Side-chain edits to a nanobody against ferrous iron transport protein A

The site on bacterial ferrous iron transport protein A combines exposed strand backbone, hydrophobic side chains and nearby charges. A binder must satisfy that backbone's hydrogen-bonding groups while fitting its own side chains into this mixed surface. All structures and binding effects described here were computed, not measured.

Target: MRKRHRQRGHPEESAEDTLPLTALRVGEAGTVRELRLHDHTIAQKLLALGVVPGVRVKVVQRFPVYVLQIGFTQIAIDHHLAKAVRVEPDTET

Starting nanobody: QVQLQESGGGLVQAGGSLRLSCAASGSTFSLRTMGWYRQAPGKQRELLASINSGGSTNYADSVKDRFTISRDNAKNTVYLQINSLKPEDTAVYYCNSVLDLQGGAAPVYWGQGTQVTVSS

Numbering is sequential along each chain, rather than by an antibody scheme. Initially, Gly104, Ala106 and Val108 of the binder's CDR3 loop formed backbone hydrogen bonds with target Asp78, Ala76 and Gln74, respectively. Each trial was compared with the incumbent, the best design up to that point.

Trial 1. The CDR3 edit p.Pro107Phe ranked lower. Proline had rested against Leu49 in a target helix, and the variant could not be placed confidently. Phenylalanine adds bulk and removes proline's backbone restraint, either of which may have unsettled the loop.

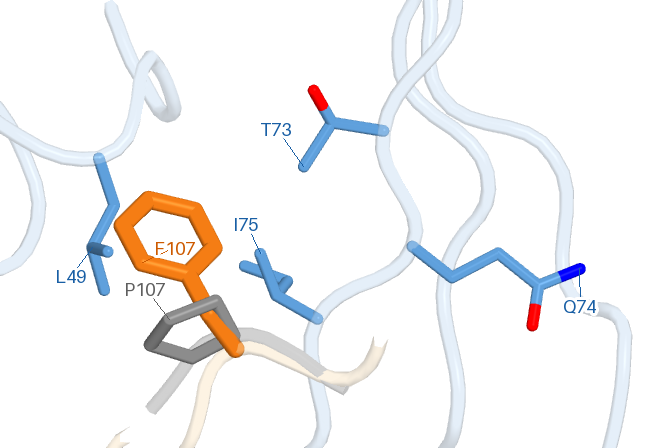
The p.Pro107Phe edit near target Leu49 and Ile75, with the old side chain gray, the new one orange and target residues blue. Only one of the repeated predictions is pictured each time, with dashes for its possible hydrogen bonds; a bond that most other predictions lack is treated as absent in the text.

Trial 2. With p.Leu101Tyr in CDR3, predicted affinity fell. Leucine had covered target Val65, Ala76 and Ile77, whereas tyrosine gave no reliable binding geometry. This nonpolar patch may suit leucine's shape better than a long, rigid ring with a hydroxyl.

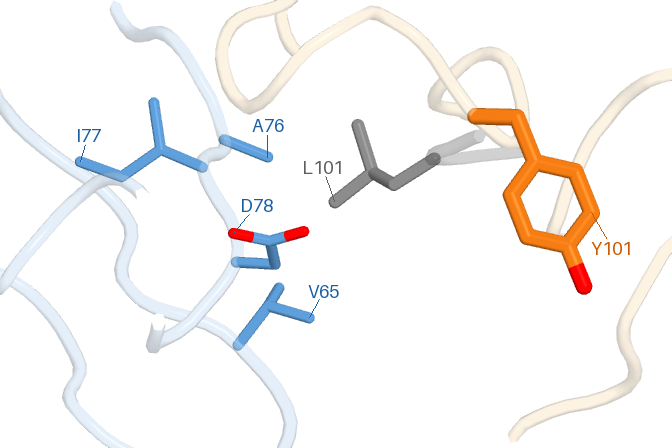
The p.Leu101Tyr variant laid onto the earlier design's pose, beside target Val65, Ala76 and Ile77.

Trial 3. The p.Ala106Asn variant was a poorer predicted binder. This CDR3 alanine had paired with target Ala76 through its backbone, and the variant's placement was uncertain. Asparagine could in principle keep that bond, so the contacts did not explain the result.

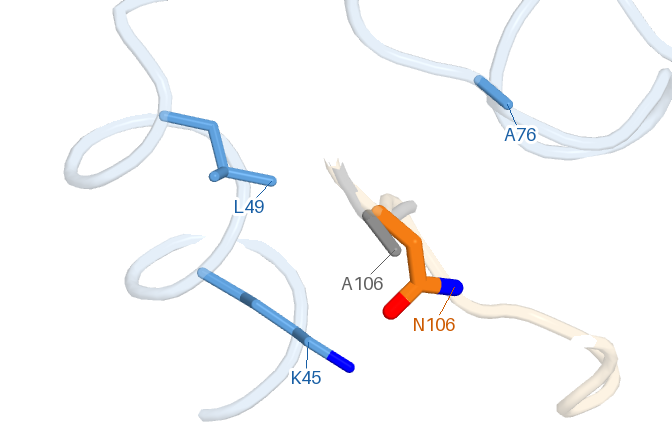
The p.Ala106Asn edit with target Lys45, Leu49 and Ala76.

Trial 4. After p.Val108Thr in CDR3, the modelled interface deteriorated. Valine had lain against target Val67, Gln74, Ile75 and Ala76, and no dependable complex emerged with threonine. Exchanging a methyl for a hydroxyl preserves shape but probably put a polar group in largely nonpolar surroundings.

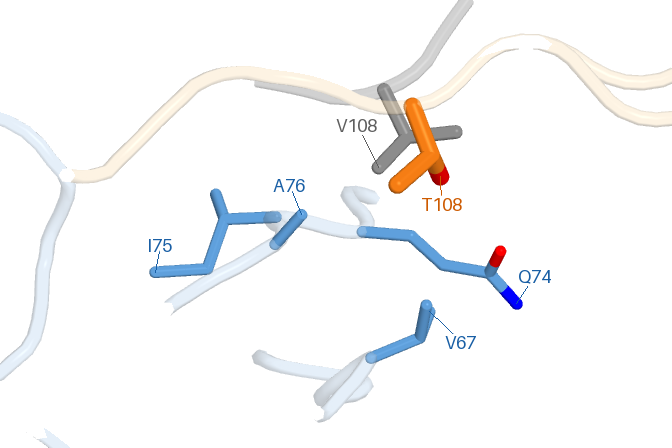
The p.Val108Thr edit with target Val67 and Gln74 to Ala76.

Trial 5. The CDR3 edit p.Gly104Ala was predicted to bind more weakly. Glycine had made a backbone hydrogen bond with Asp78 in a target loop; the alanine variant's position was unresolved. Even a methyl restricts the backbone angles available, which may have mattered here.

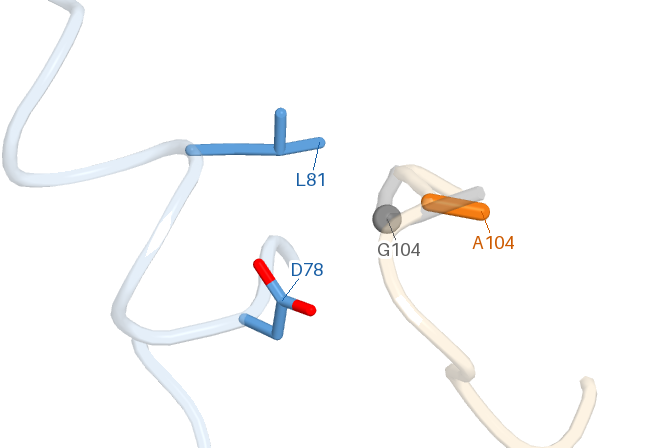
The p.Gly104Ala edit with target Asp78 and Leu81.

Trial 6. At the same position, p.Gly104Arg ranked lower. Arginine could conceivably have added a salt bridge to glycine's backbone bond with target Asp78, but no trustworthy arrangement was found. The charge apparently did not compensate for replacing glycine.

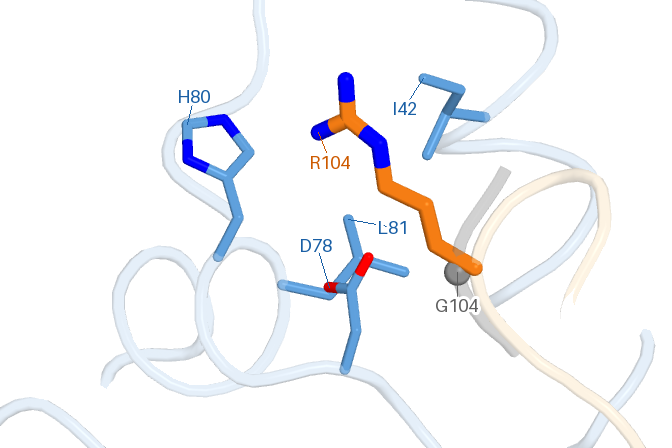
The p.Gly104Arg edit with target Asp78, His80 and Leu81.

Trial 7. Predicted affinity fell with p.Ala105Ile in CDR3. Alanine had sat against target Ile77, and the variant lacked a well-defined binding mode. Although isoleucine is more hydrophobic, its branched side chain may have crowded the space beside the target's strand.

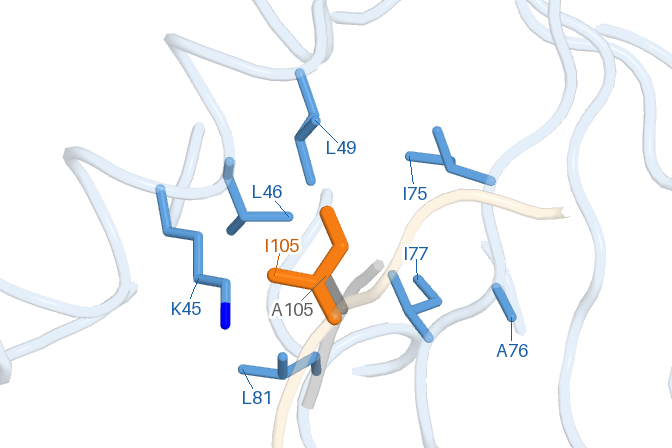
The p.Ala105Ile edit with target Leu46, Leu49, Ile77 and Leu81.

Trial 8. The p.Val108Ala edit made a poorer predicted binder, with no secure placement. Alanine lacks the methyl branches with which valine had covered target Val67 and Gln74 to Ala76. Together with threonine, this suggested a need for nonpolar volume here.

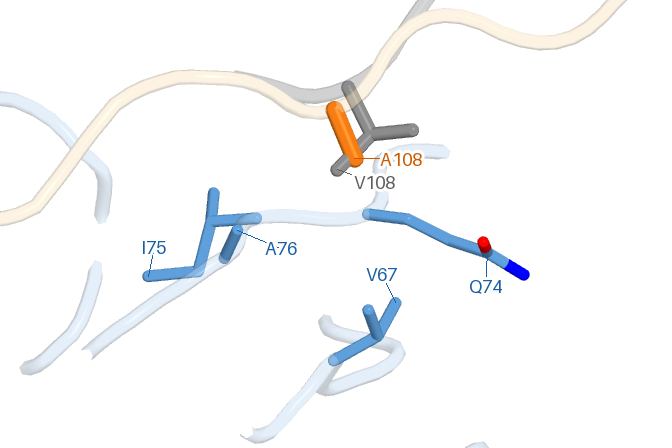
The p.Val108Ala edit with target Val67 and Gln74 to Ala76.

Trial 9. With p.Gly104Lys, the design ranked lower. The modelling did not settle on a complex, so the fate of glycine's bond to target Asp78 was unknown. As with arginine, a positive charge near that acidic residue brought no predicted benefit.

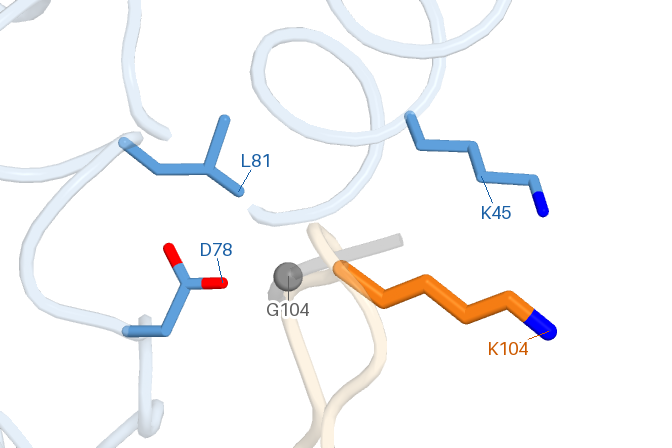
The p.Gly104Lys edit with target Lys45, Asp78 and Leu81.

Trial 10. The edit p.Val98Phe, early in CDR3, was predicted to bind far more tightly. Valine had only grazed target Ala76, while phenylalanine lay against both Ala76 and Val65. The ring probably filled a gap over the hydrophobic patch also used by binder Leu101. This variant became the incumbent.

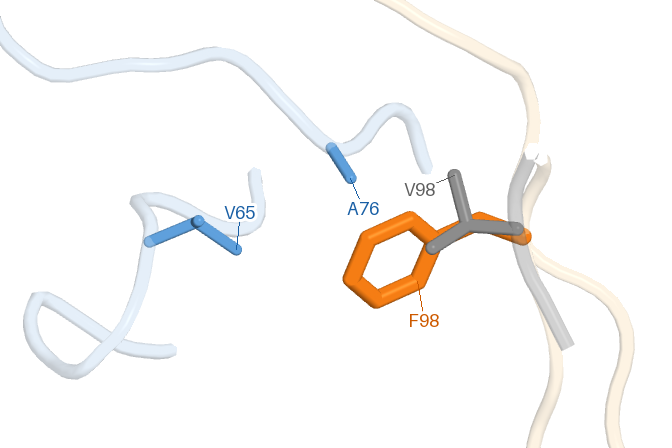
The p.Val98Phe edit with target Val65 and Ala76.

Trial 11. The p.Gly104Asn edit left predicted affinity about unchanged and was not kept. Asparagine preserved the backbone bond to target Asp78 and added contact with Lys45. It adopts glycine-like backbone angles more readily than alanine, arginine or lysine, which might explain the tolerance, although those were tested without binder Phe98.

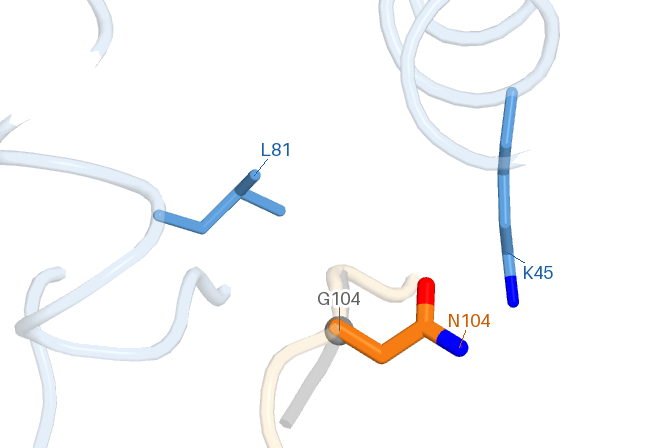
The p.Gly104Asn edit with target Lys45 and Leu81.

Trial 12. With p.Ala105Phe, the modelled interface deteriorated. The ring kept alanine's contact with target Ile77 and also reached Lys45, Leu46, Leu49 and Leu81, but binder Pro107 lost its contact with Leu49. The extra bulk may have displaced the neighboring loop, outweighing the added packing.

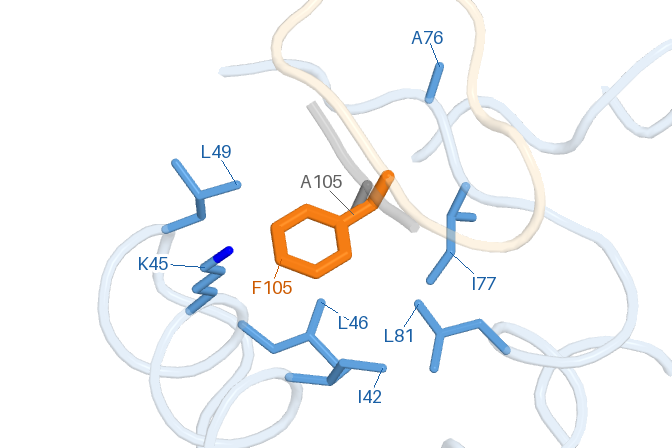
The p.Ala105Phe edit with target Lys45, Leu46, Leu49, Ile77 and Leu81.

Trial 13. The CDR3 edit p.Gln102Asn ranked higher and was carried forward. Glutamine had made no consistent contact with the target, and the shorter asparagine only brushed Asp78. So marginal a contact hardly explained the gain; an effect on loop conformation was possible.

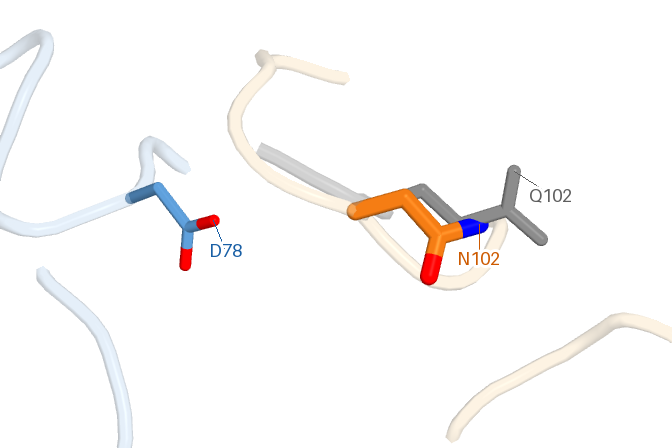
The p.Gln102Asn edit with target Asp78.

Trial 14. The p.Phe98Tyr variant ranked about level with the incumbent, which was retained. Both rings covered target Val65 and Ala76, suggesting that the ring supplied the useful packing and that the hydroxyl was tolerated without contributing.

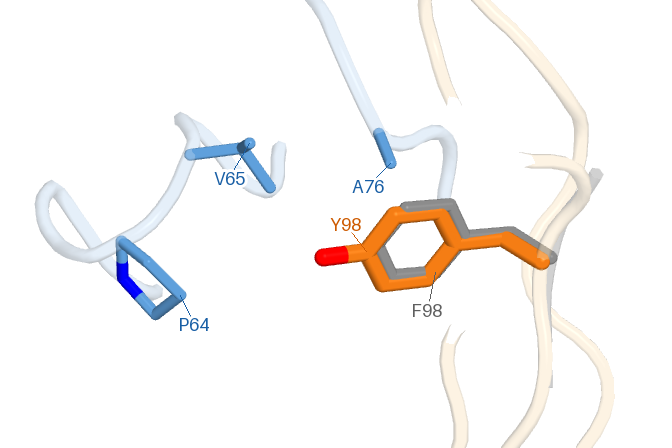
The p.Phe98Tyr edit with target Pro64, Val65 and Ala76.

Trial 15. Predicted affinity fell sharply with p.Ala105Glu. Alanine had contacted target Ile77, and the glutamate variant had no credible pose. Beyond the size problem inferred for isoleucine and phenylalanine, burying a carboxylate among the target's hydrophobic residues was probably costly, despite nearby Lys45.

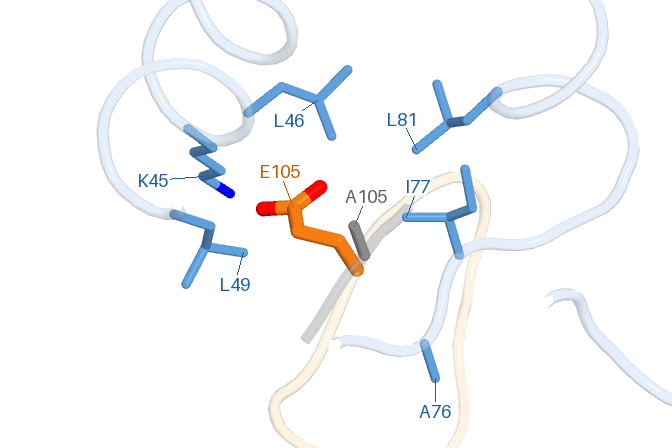
The p.Ala105Glu edit with target Lys45, Leu46, Leu49, Ile77 and Leu81.

Trial 16. The p.Leu101Ile variant was predicted to bind more weakly. In the incumbent, leucine spanned target Val65, Ala76, Ile77 and Asp78; isoleucine retained only Ile77 and Asp78. Branching closer to the backbone apparently shortened its reach, so, as with tyrosine, shape seemed to matter.

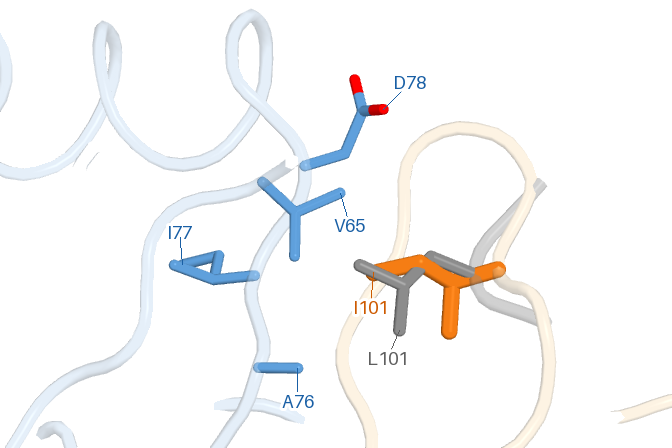
The p.Leu101Ile edit with target Val65 and Ala76 to Asp78.

Trial 17. With p.Val108Ile, the modelled interface improved, and the edit was kept. Isoleucine preserved the backbone bond to target Gln74 and the packing along Gln74 to Ala76. It also reached Val67, which valine no longer contacted in the incumbent. That added nonpolar coverage probably outweighed the loss of a hydrogen bond from the backbone of binder Gly103 to target Asp78.

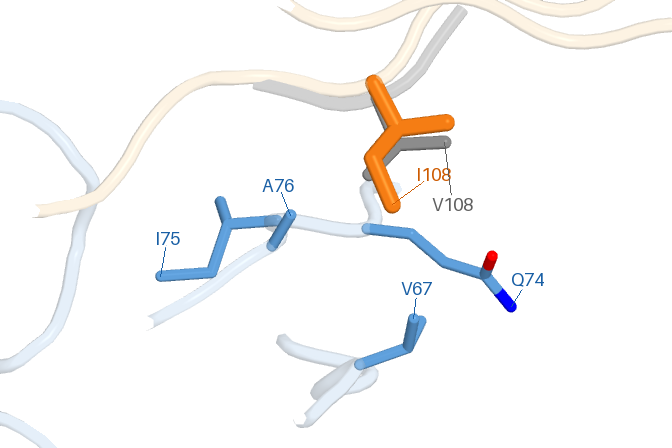
The p.Val108Ile edit with target Val67 and Gln74 to Ala76.

Trial 18. The p.Phe98Gly edit produced a much poorer predicted binder, whose orientation on the target was uncertain. It removed the ring that had covered target Val65 and Ala76 and probably loosened the backbone, consistent with a need for bulk here.

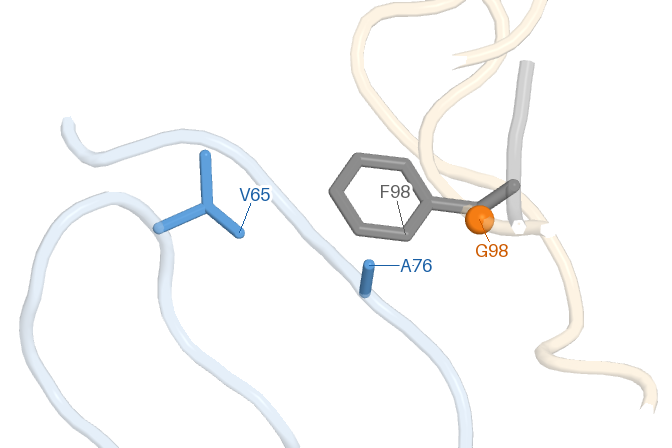
The p.Phe98Gly edit with target Val65 and Ala76.

Trial 19. In CDR2, p.Ser50Tyr ranked lower. Serine had scarcely reached Pro64 in a target loop, whereas tyrosine packed against it. The added contact did not account for the decline, though the larger ring may have crowded its neighbors.

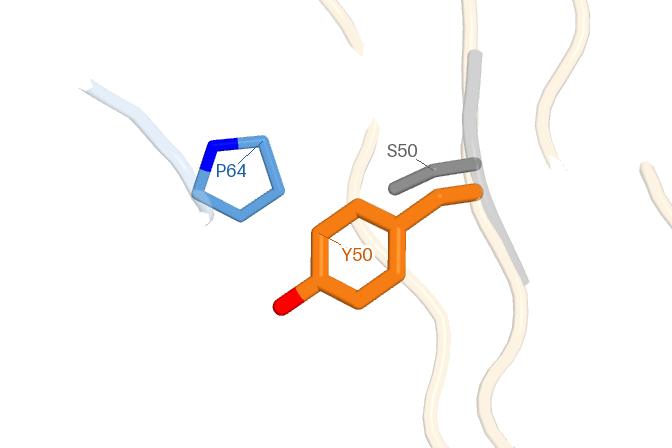
The p.Ser50Tyr edit with target Pro64.

The best design overall carried p.Val98Phe/p.Gln102Asn/p.Val108Ile. It ranked far higher than the starting nanobody, and its interface was predicted with confidence.

Final nanobody: QVQLQESGGGLVQAGGSLRLSCAASGSTFSLRTMGWYRQAPGKQRELLASINSGGSTNYADSVKDRFTISRDNAKNTVYLQINSLKPEDTAVYYCNSFLDLNGGAAPIYWGQGTQVTVSS

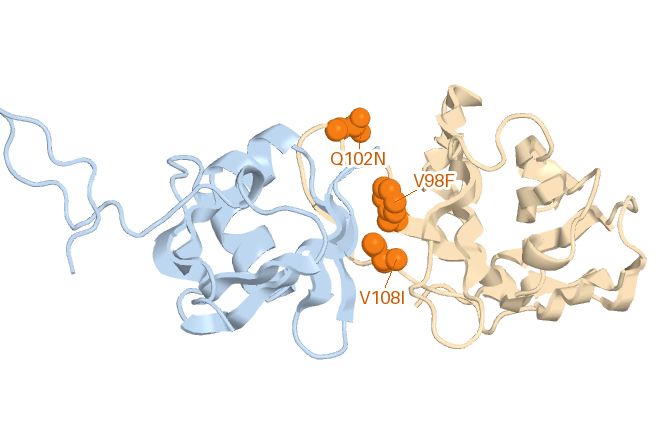
The final complex, with the target pale blue, the binder pale orange and side chains that differ from the start as orange spheres.

The predictions favored a CDR3 running alongside target Gln74 to Asp78, held by backbone hydrogen bonds from binder positions 104, 106 and 108. Around it, binder Tyr37 and Trp110 hydrogen-bonded to target Gln61 and Gln74, respectively, and binder Asn58 lay against target Phe63 and Pro64; these positions were not varied.

On the binder, the preferred side chains were an aromatic ring at 98 over target Val65 and Ala76, leucine at 101 across the same patch, and isoleucine at 108 reaching target Val67. Asparagine was favored over glutamine at 102, for unclear reasons. The intervening stretch did best with compact residues: glycine or asparagine at 104, alanine at 105 and 106, and proline at 107 against target Leu49.

The predictions argued against glycine at 98, a smaller or polar residue at 108, tyrosine or isoleucine at 101, and alanine or a positive charge at 104. They also disfavored added bulk at 50 and 105 to 107, and especially glutamate at 105. Extra hydrophobic contact appeared to help where it filled a gap and left neighboring packing intact.